# Reading the interface of a minibinder against a DsrE family protein

The starting design is a 68-residue minibinder with three helices, set against a patch of helices and loops on a DsrE family protein from Desulfosarcina.

Target sequence, possibly one domain of the protein: MKHMLIAVLVLFPSMAWAGNVDDKKALGNLTSLKMVCDVNVGEAKLLLRRLELIDETYSQLIDAGVTPTVVVAFRGGASLFVTQGAKYIDPGDAKTKREIQGWVDQFNQHGFRIEQCAIAAKAQKVDPADFLPAVTVVQNGYISIVAYQARGYALLPMD

Starting binder: DEPDFDDFEREIMEEFYQYFLKRMGSSPKSEKLFKKFAEAYAKGDRFDDDSEDAKEIRKLWRAFLNRF

A model of the two together, with the target as the first chain:
Amino acid sequence: MKHMLIAVLVLFPSMAWAGNVDDKKALGNLTSLKMVCDVNVGEAKLLLRRLELIDETYSQLIDAGVTPTVVVAFRGGASLFVTQGAKYIDPGDAKTKREIQGWVDQFNQHGFRIEQCAIAAKAQKVDPADFLPAVTVVQNGYISIVAYQARGYALLPMD
Amino acid sequence: DEPDFDDFEREIMEEFYQYFLKRMGSSPKSEKLFKKFAEAYAKGDRFDDDSEDAKEIRKLWRAFLNRF
């Protein structure tokens, strides 16, 4: 006699809870917005999490019907992780560095503007030629942060 | 002798020295540690030995750099 296992699908209510939560009040009637992400975290796993949050924010804005224009401005210790290879990377961070590079590739595919501060690079002795192709080196990341806000970009600090 | 710094590198190392002193204090040991770090920085070398002191100054350096 075969026991028929009726797979009772227990719909876990976590999705129902998330589905009842929205950002409609803050978004109002917006159909687009502009943001500049100030990314200076030099701790590999924290940096990785910050990039994941940028992508999650982008995706949720899209799902809410809001088209974001995004600038990602790398500076501080984050600078080391947006270079080619592992020249500037502690061996223990190599796996996380490859994951970070994957997110930079994803941001490029989204059409984000991706910048790197030359001052931060010089402070850490990074050769500007070593940055990923998707990354544009700029003279002063502080100018970017201030200028984009003056042009109507909202600041998203990612420290 | 003093490491061979350009003006920008000197400013960075002078600022980091004050940051370092605040956290590690001034002692013959901490001064020797900082000197070794500054010499590696001047050469473009990573200060990457696995001593506890080297790990501590690298941690302080990474935190200091978040300003840039």

All structures and binding effects here are a prediction model's presumably sensible guesses, and none is measured.

Binder residues F8, I12, Y41, L65 and F68 gather around the target's helical stretch from I119 to Q124. Nearby, binder D6 and E9 form salt bridges with target K122 and K125, respectively, while binder R46 and R62 both pair with target D90. The binder's backbone at N66 and R67 hydrogen-bonds to target N40, R75 and Y142.

Each trial makes substitutions in the best binder so far, called the parent.

## Trial 1: D6A/F8Y/R46I

Q: What happens when D6A/F8Y/R46I removes two charges and adds a hydroxyl to a ring?

A: Predicted binding is reduced. The parent's salt bridges to target K122 and D90 depend on those charges, and its F8 rests against target I119, K122 and A123. The variant has no reliable placement, so any of the three substitutions could be responsible.

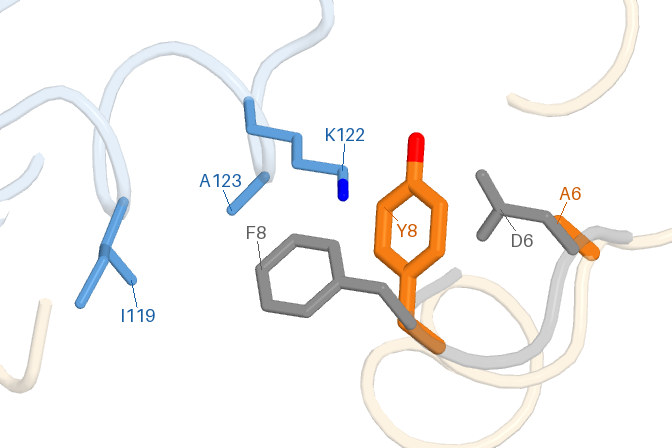
F8Y and D6A near target I119, K122 and A123, with old side chains gray, new ones orange and target residues blue. Only one of the repeated predictions is pictured each time, with dashes for its possible hydrogen bonds; only those that persist from model to model count as bonds in the text.

## Trial 2: F8Y/Y41F/F68D

Q: How does the interface take F8Y/Y41F/F68D, which alters three aromatic residues?

A: Computed binding goes down sharply, and no dependable pose emerges. Y41F removes the hydroxyl available to bond with the backbone of target A123, while F68D puts a charge where a ring covered target A120. Both are plausible costs, inseparable here from F8Y.

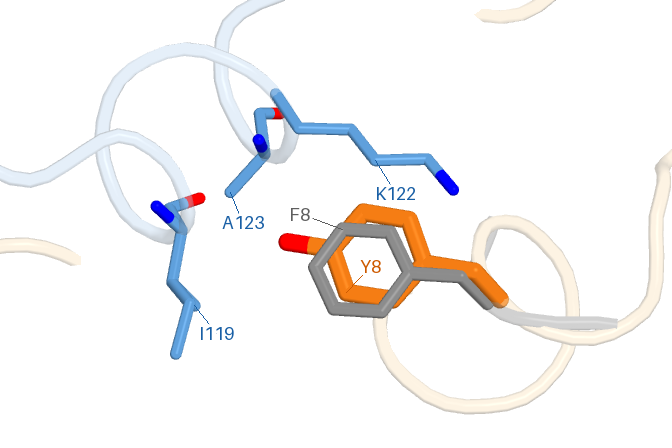
F8Y, overlaid on the parent's pose, beside target I119, K122 and A123.

## Trial 3: E9I/F68K

Q: What if E9I/F68K takes a charge from the first helix and puts another at the tail?

A: Predicted affinity falls steeply. Isoleucine cannot keep E9's salt bridge to target K125, and lysine may be a poor replacement for a ring against nonpolar target A120. With the variant's position uncertain, these remain inferences.

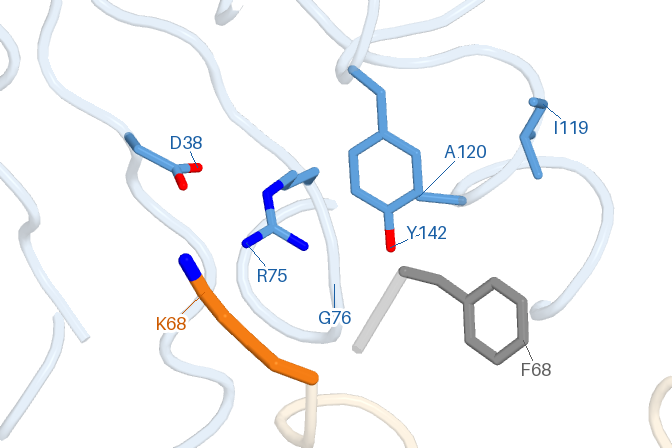
F68K, overlaid on the parent's pose, near target R75, G76, I119 and A120.

## Trial 4: E9A/L65W

Q: E9A/L65W shrinks one side chain and enlarges another; what follows?

A: The pair is expected to hurt badly, and the binder finds no convincing seat. Again the acid facing target K125 is gone. Tryptophan may also be too bulky for the place where binder L65 meets target Q124.

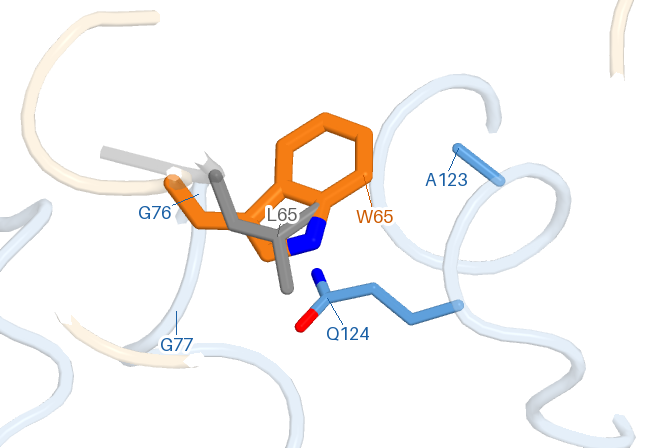
L65W beside target G76, G77, A123 and Q124.

## Trial 5: F8E/L65F

Q: What comes of F8E/L65F, which removes one ring and introduces another?

A: Predicted binding is greatly reduced, with no trustworthy pose to inspect. Glutamate at binder position 8 probably suits the nonpolar surface of target I119 and A123 poorly, despite neighboring K122. A rigid ring beside target Q124 could add to the cost.

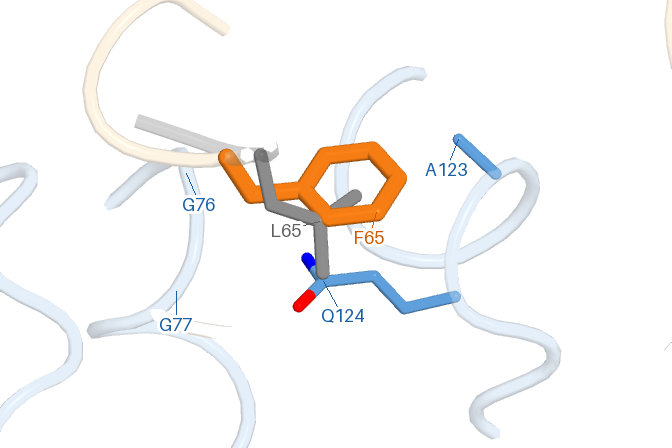
L65F with target G76, G77, A123 and Q124.

## Trial 6: F8L/F68L

Q: Can leucine stand in for phenylalanine in F8L/F68L?

A: Computed binding goes down. Both positions stay hydrophobic, yet the binder can no longer be placed with confidence. This suggests that at least one ring supplies a size or shape that matters along target I119 to A123.

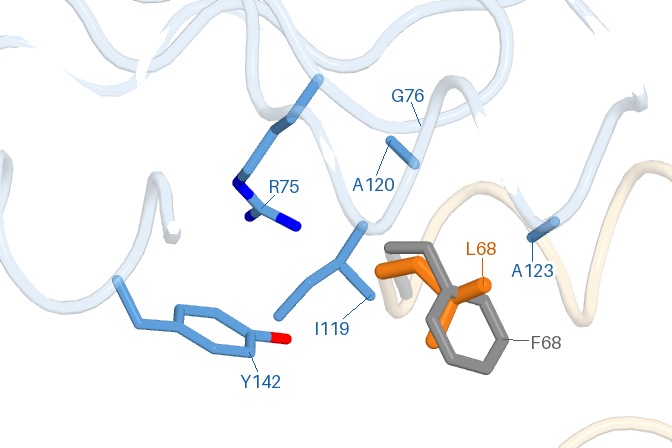
F68L among target G76, I119, A120, A123 and Y142.

## Trial 7: L65M/F68Y

Q: What do a flexible chain and an added hydroxyl do in L65M/F68Y?

A: Predicted affinity rises, and this variant becomes the parent. Binder M65 reaches target A123 as well as Q124, perhaps because an unbranched chain fits the surface more easily. Binder Y68 stays against target A120 and gains a hydrogen bond to G76, though this joins the two backbones and does not use the hydroxyl. Binder R58 also pairs with target D90. Neither substitution can claim the gain alone.

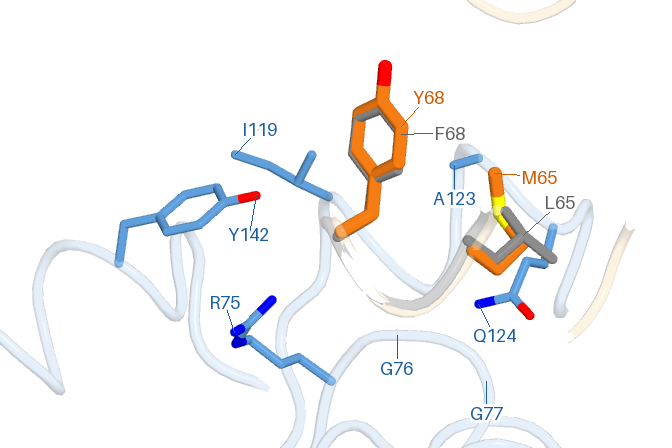
F68Y and L65M near target G76, I119, A123 and Q124.

## Trial 8: F5L/E9N/N66L

Q: How does F5L/E9N/N66L, touching both ends of the binder, fare?

A: Predicted binding is improved, so all three are carried forward. Binder N9 trades the salt bridge with target K125 for a hydrogen bond to the backbone of K122, and binder L5 just grazes K125. Binder L66 keeps the backbone bonds to target N40 and R75 and leans on N40, giving up a bond to G42.

Binder R62 loses its bridge to target D90, and binder Y68 its packing on target A120. Evidently a design can give up salt bridges and still advance.

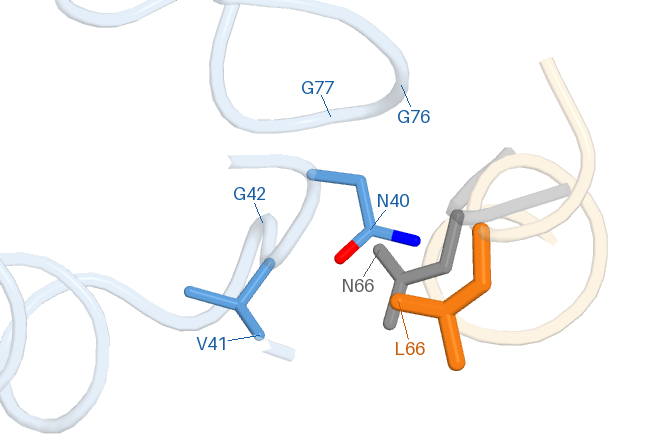
N66L beside target N40, V41 and G42.

## Trial 9: I12V/Y19F/D48T

Q: Only one position in I12V/Y19F/D48T steadily touches the target; what is the effect?

A: Computed binding goes up, giving a new parent. The smaller V12 still meets target A123, while binder positions 19 and 48 remain without steady contact. Binder Y68 now settles against target I119, A120 and A123, as binder M65 leaves A123. That repacking may help, but the contacts do not reveal which substitution causes it.

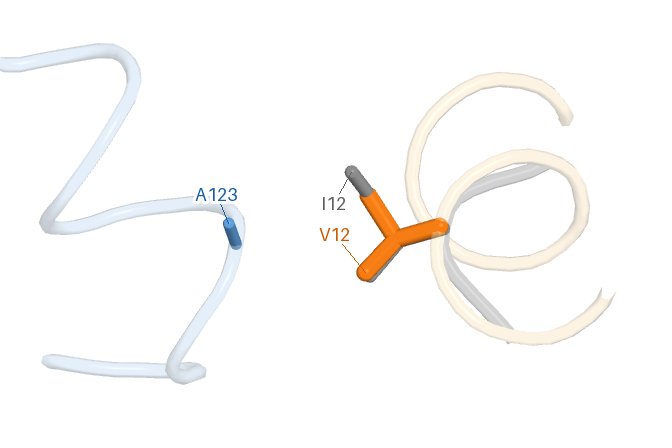
I12V next to target A123.

## Trial 10: D6E/M65Q

Q: What if D6E/M65Q lengthens an acid and swaps methionine for an amide?

A: Predicted affinity falls a long way, and the pose becomes uncertain. Glutamate retains the charge that paired with target K122, though with a different reach. Glutamine is about as long as methionine but polar, so weaker packing at target Q124 is one possible cause.

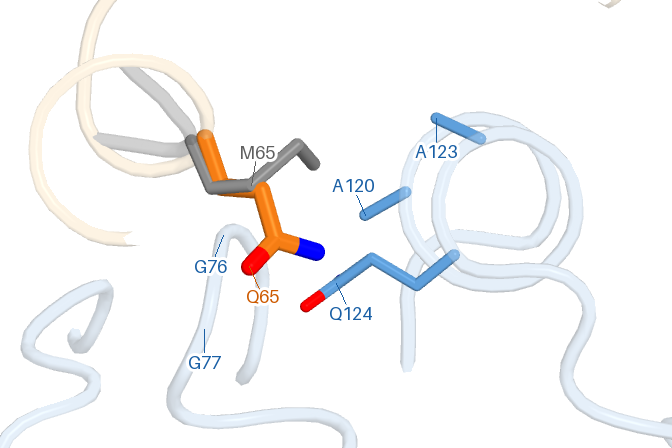
M65Q, overlaid on the parent's pose, near target A120, A123 and Q124.

## Trial 11: L66Y/R67E/Y68D

Q: How does the binder respond when L66Y/R67E/Y68D rewrites its tail?

A: Computed binding goes down heavily, leaving no credible placement. The parent's tail bonds through its backbone to target N40, R75, G76 and Y142, and its side chains probably help position that backbone. Aspartate in particular cannot reproduce Y68's cover over target I119, A120 and A123, though its effect is not isolated.

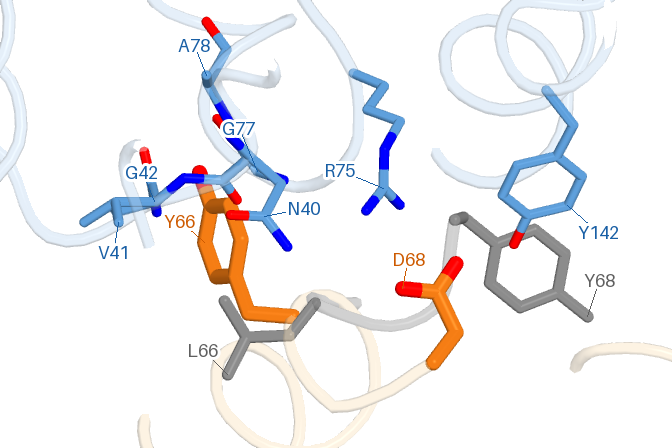
L66Y and Y68D, overlaid on the parent's pose, near target N40, V41, R75 and Y142.

## Trial 12: D6S/R62Q

Q: What results when D6S/R62Q neutralizes two opposite charges?

A: Together they are expected to hurt. Binder S6 only brushes target K122, where D6 made a salt bridge. Binder Q62 rests on target G42, which R62 hardly reached, so the lost bridge seems the likelier cost.

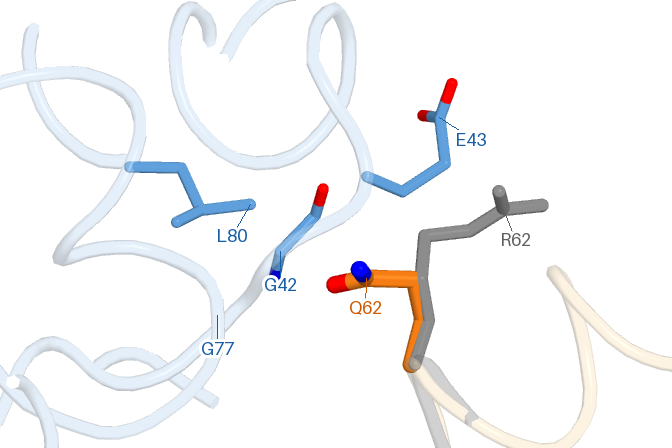
R62Q beside target G42, E43, G77 and L80.

## Trial 13: Y41L/M65H/R67L

Q: Where does Y41L/M65H/R67L, spanning the second and third helices, lead?

A: Predicted binding is much reduced, and no reliable arrangement is found. Leucine cannot make Y41's side-chain hydrogen bond to the backbone of target A123, and histidine is stiffer and more polar than the methionine at target Q124. Binder R67 bonds through its backbone, making its replacement harder to judge.

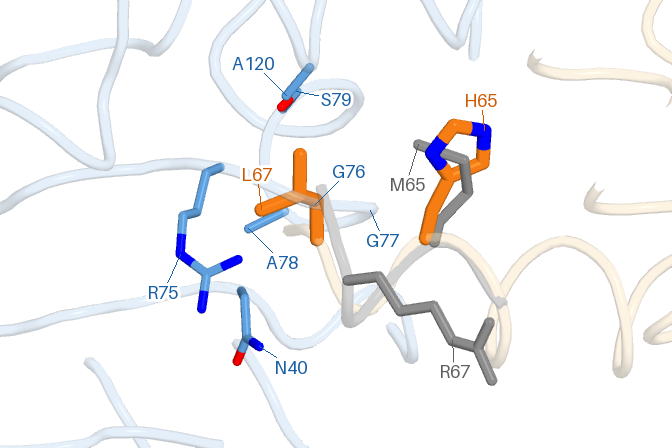
M65H and R67L, overlaid on the parent's pose, near target N40, R75, G76 and A120.

## Trial 14: L5F/V12E

Q: L5F/V12E restores a ring and adds an acid; which way does the prediction move?

A: Predicted affinity falls sharply, without a well-defined pose. Binder L5 hardly contacts the target, and earlier parents carried phenylalanine there. Suspicion therefore rests on V12E, which would press a charge against the methyl group of target A123.

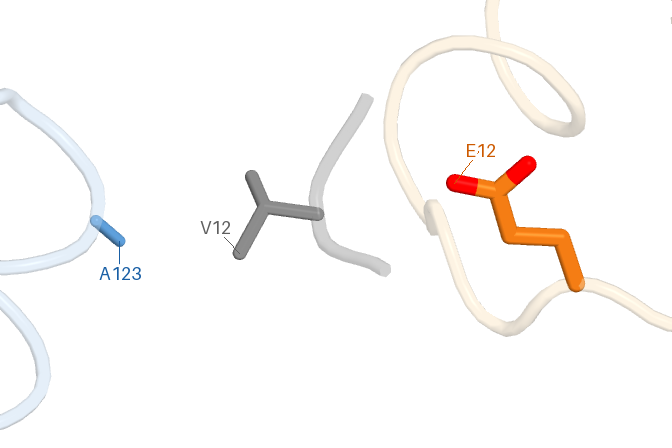
V12E, overlaid on the parent's pose, beside target A123.

## Trial 15: A42T/A54G

Q: Does replacing two alanines through A42T/A54G make a difference?

A: The pair is expected to help, and both enter the parent. Binder T42 keeps alanine's backbone hydrogen bond to target K125, and binder position 54 has no steady contact before or after. The bridge from binder R58 to target D90, seen earlier, forms again. The effect may be indirect, since the local contacts do not explain it.

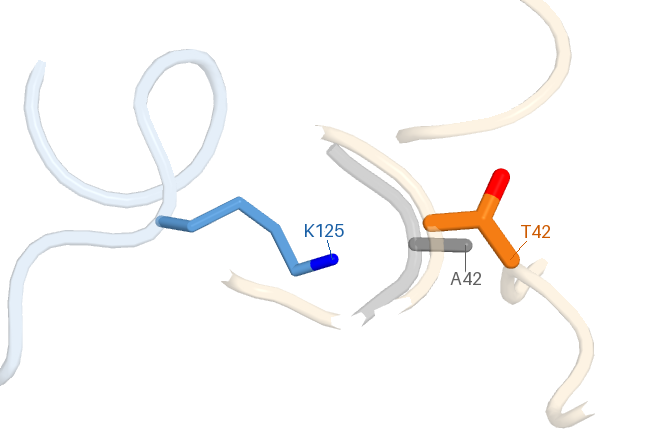
A42T next to target K125.

## Trial 16: L5E/N9D

Q: What happens when L5E/N9D offers two acids to the target's lysines?

A: Computed binding goes down. Binder D9 does bridge to target K125, replacing N9's bond to the K122 backbone, but binder E5 only skims K122. Meanwhile the binder loses D6's bridge to target K122, V12's packing on A123 and T42's bond to K125. The new charge pair apparently fails to repay those losses.

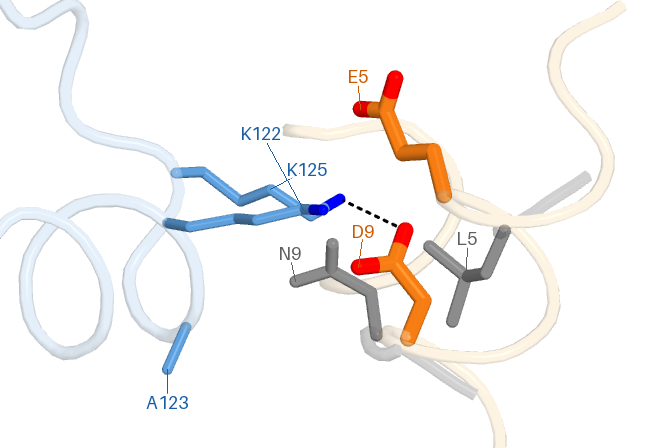
N9D and L5E near target K122, A123 and K125.

## Trial 17: F8L/L66S

Q: What do the smaller side chains of F8L/L66S bring?

A: Predicted binding is reduced. Binder L8 still meets target K122 but no longer I119 or A123. Binder S66 keeps its backbone bonds while losing the packing on target N40 and V41, and binder Y68 loses its bond to target G76. New contacts, including a bridge from binder R62 to target E43, appear not to compensate.

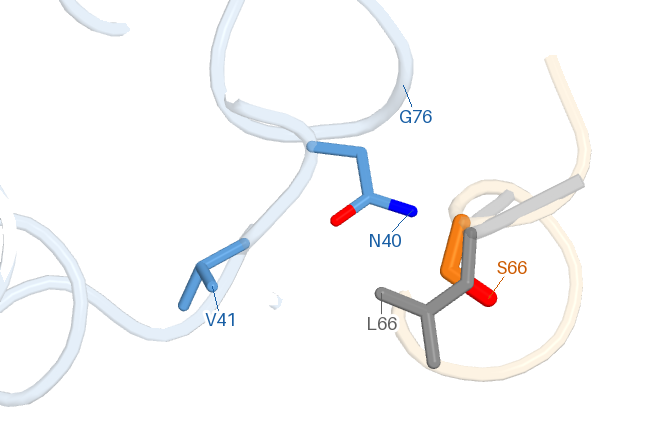
L66S beside target N40, V41 and G76.

## The resulting design

The best design comes from trial 15 and carries F5L/E9N/I12V/Y19F/A42T/D48T/A54G/L65M/N66L/F68Y. Its predicted binding is greatly improved over the start, and its interface is modelled with confidence.

Final binder: DEPDLDDFNREVMEEFYQFFLKRMGSSPKSEKLFKKFAEAYTKGDRFTDDSEDGKEIRKLWRAFMLRY

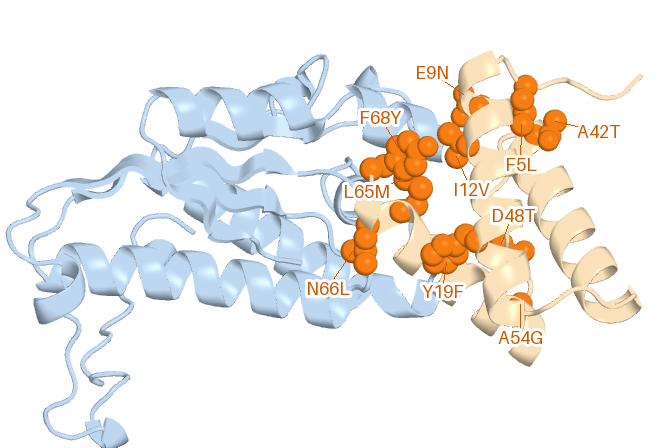
The final complex, with the target pale blue, the binder pale orange and side chains that differ from the start as orange spheres.

## What this target wants

The predictions favor close nonpolar packing around target I119, A120, A123 and Q124. On the binder, that means phenylalanine at 8, a compact hydrophobic residue at 12, methionine at 65 and an aromatic ring at 68, with Y41 adding a hydrogen bond to the target's backbone. The binder's tail, from 66 to 68, supplies backbone bonds to target N40, R75, G76 and Y142, while binder L66 covers target N40 and V41.

Around that core, the favored binder pairs D6 with target K122, and R46 and R58 with target D90. Its neutral N9 bonds to the backbone of target K122, and its backbone at 42 to target K125.

The predictions disfavor charges at binder positions 8, 12 and 68, rings or polar side chains at 65, and salt bridges gained at the expense of packing. Because every trial combines substitutions, these preferences are inferred from patterns across the variants.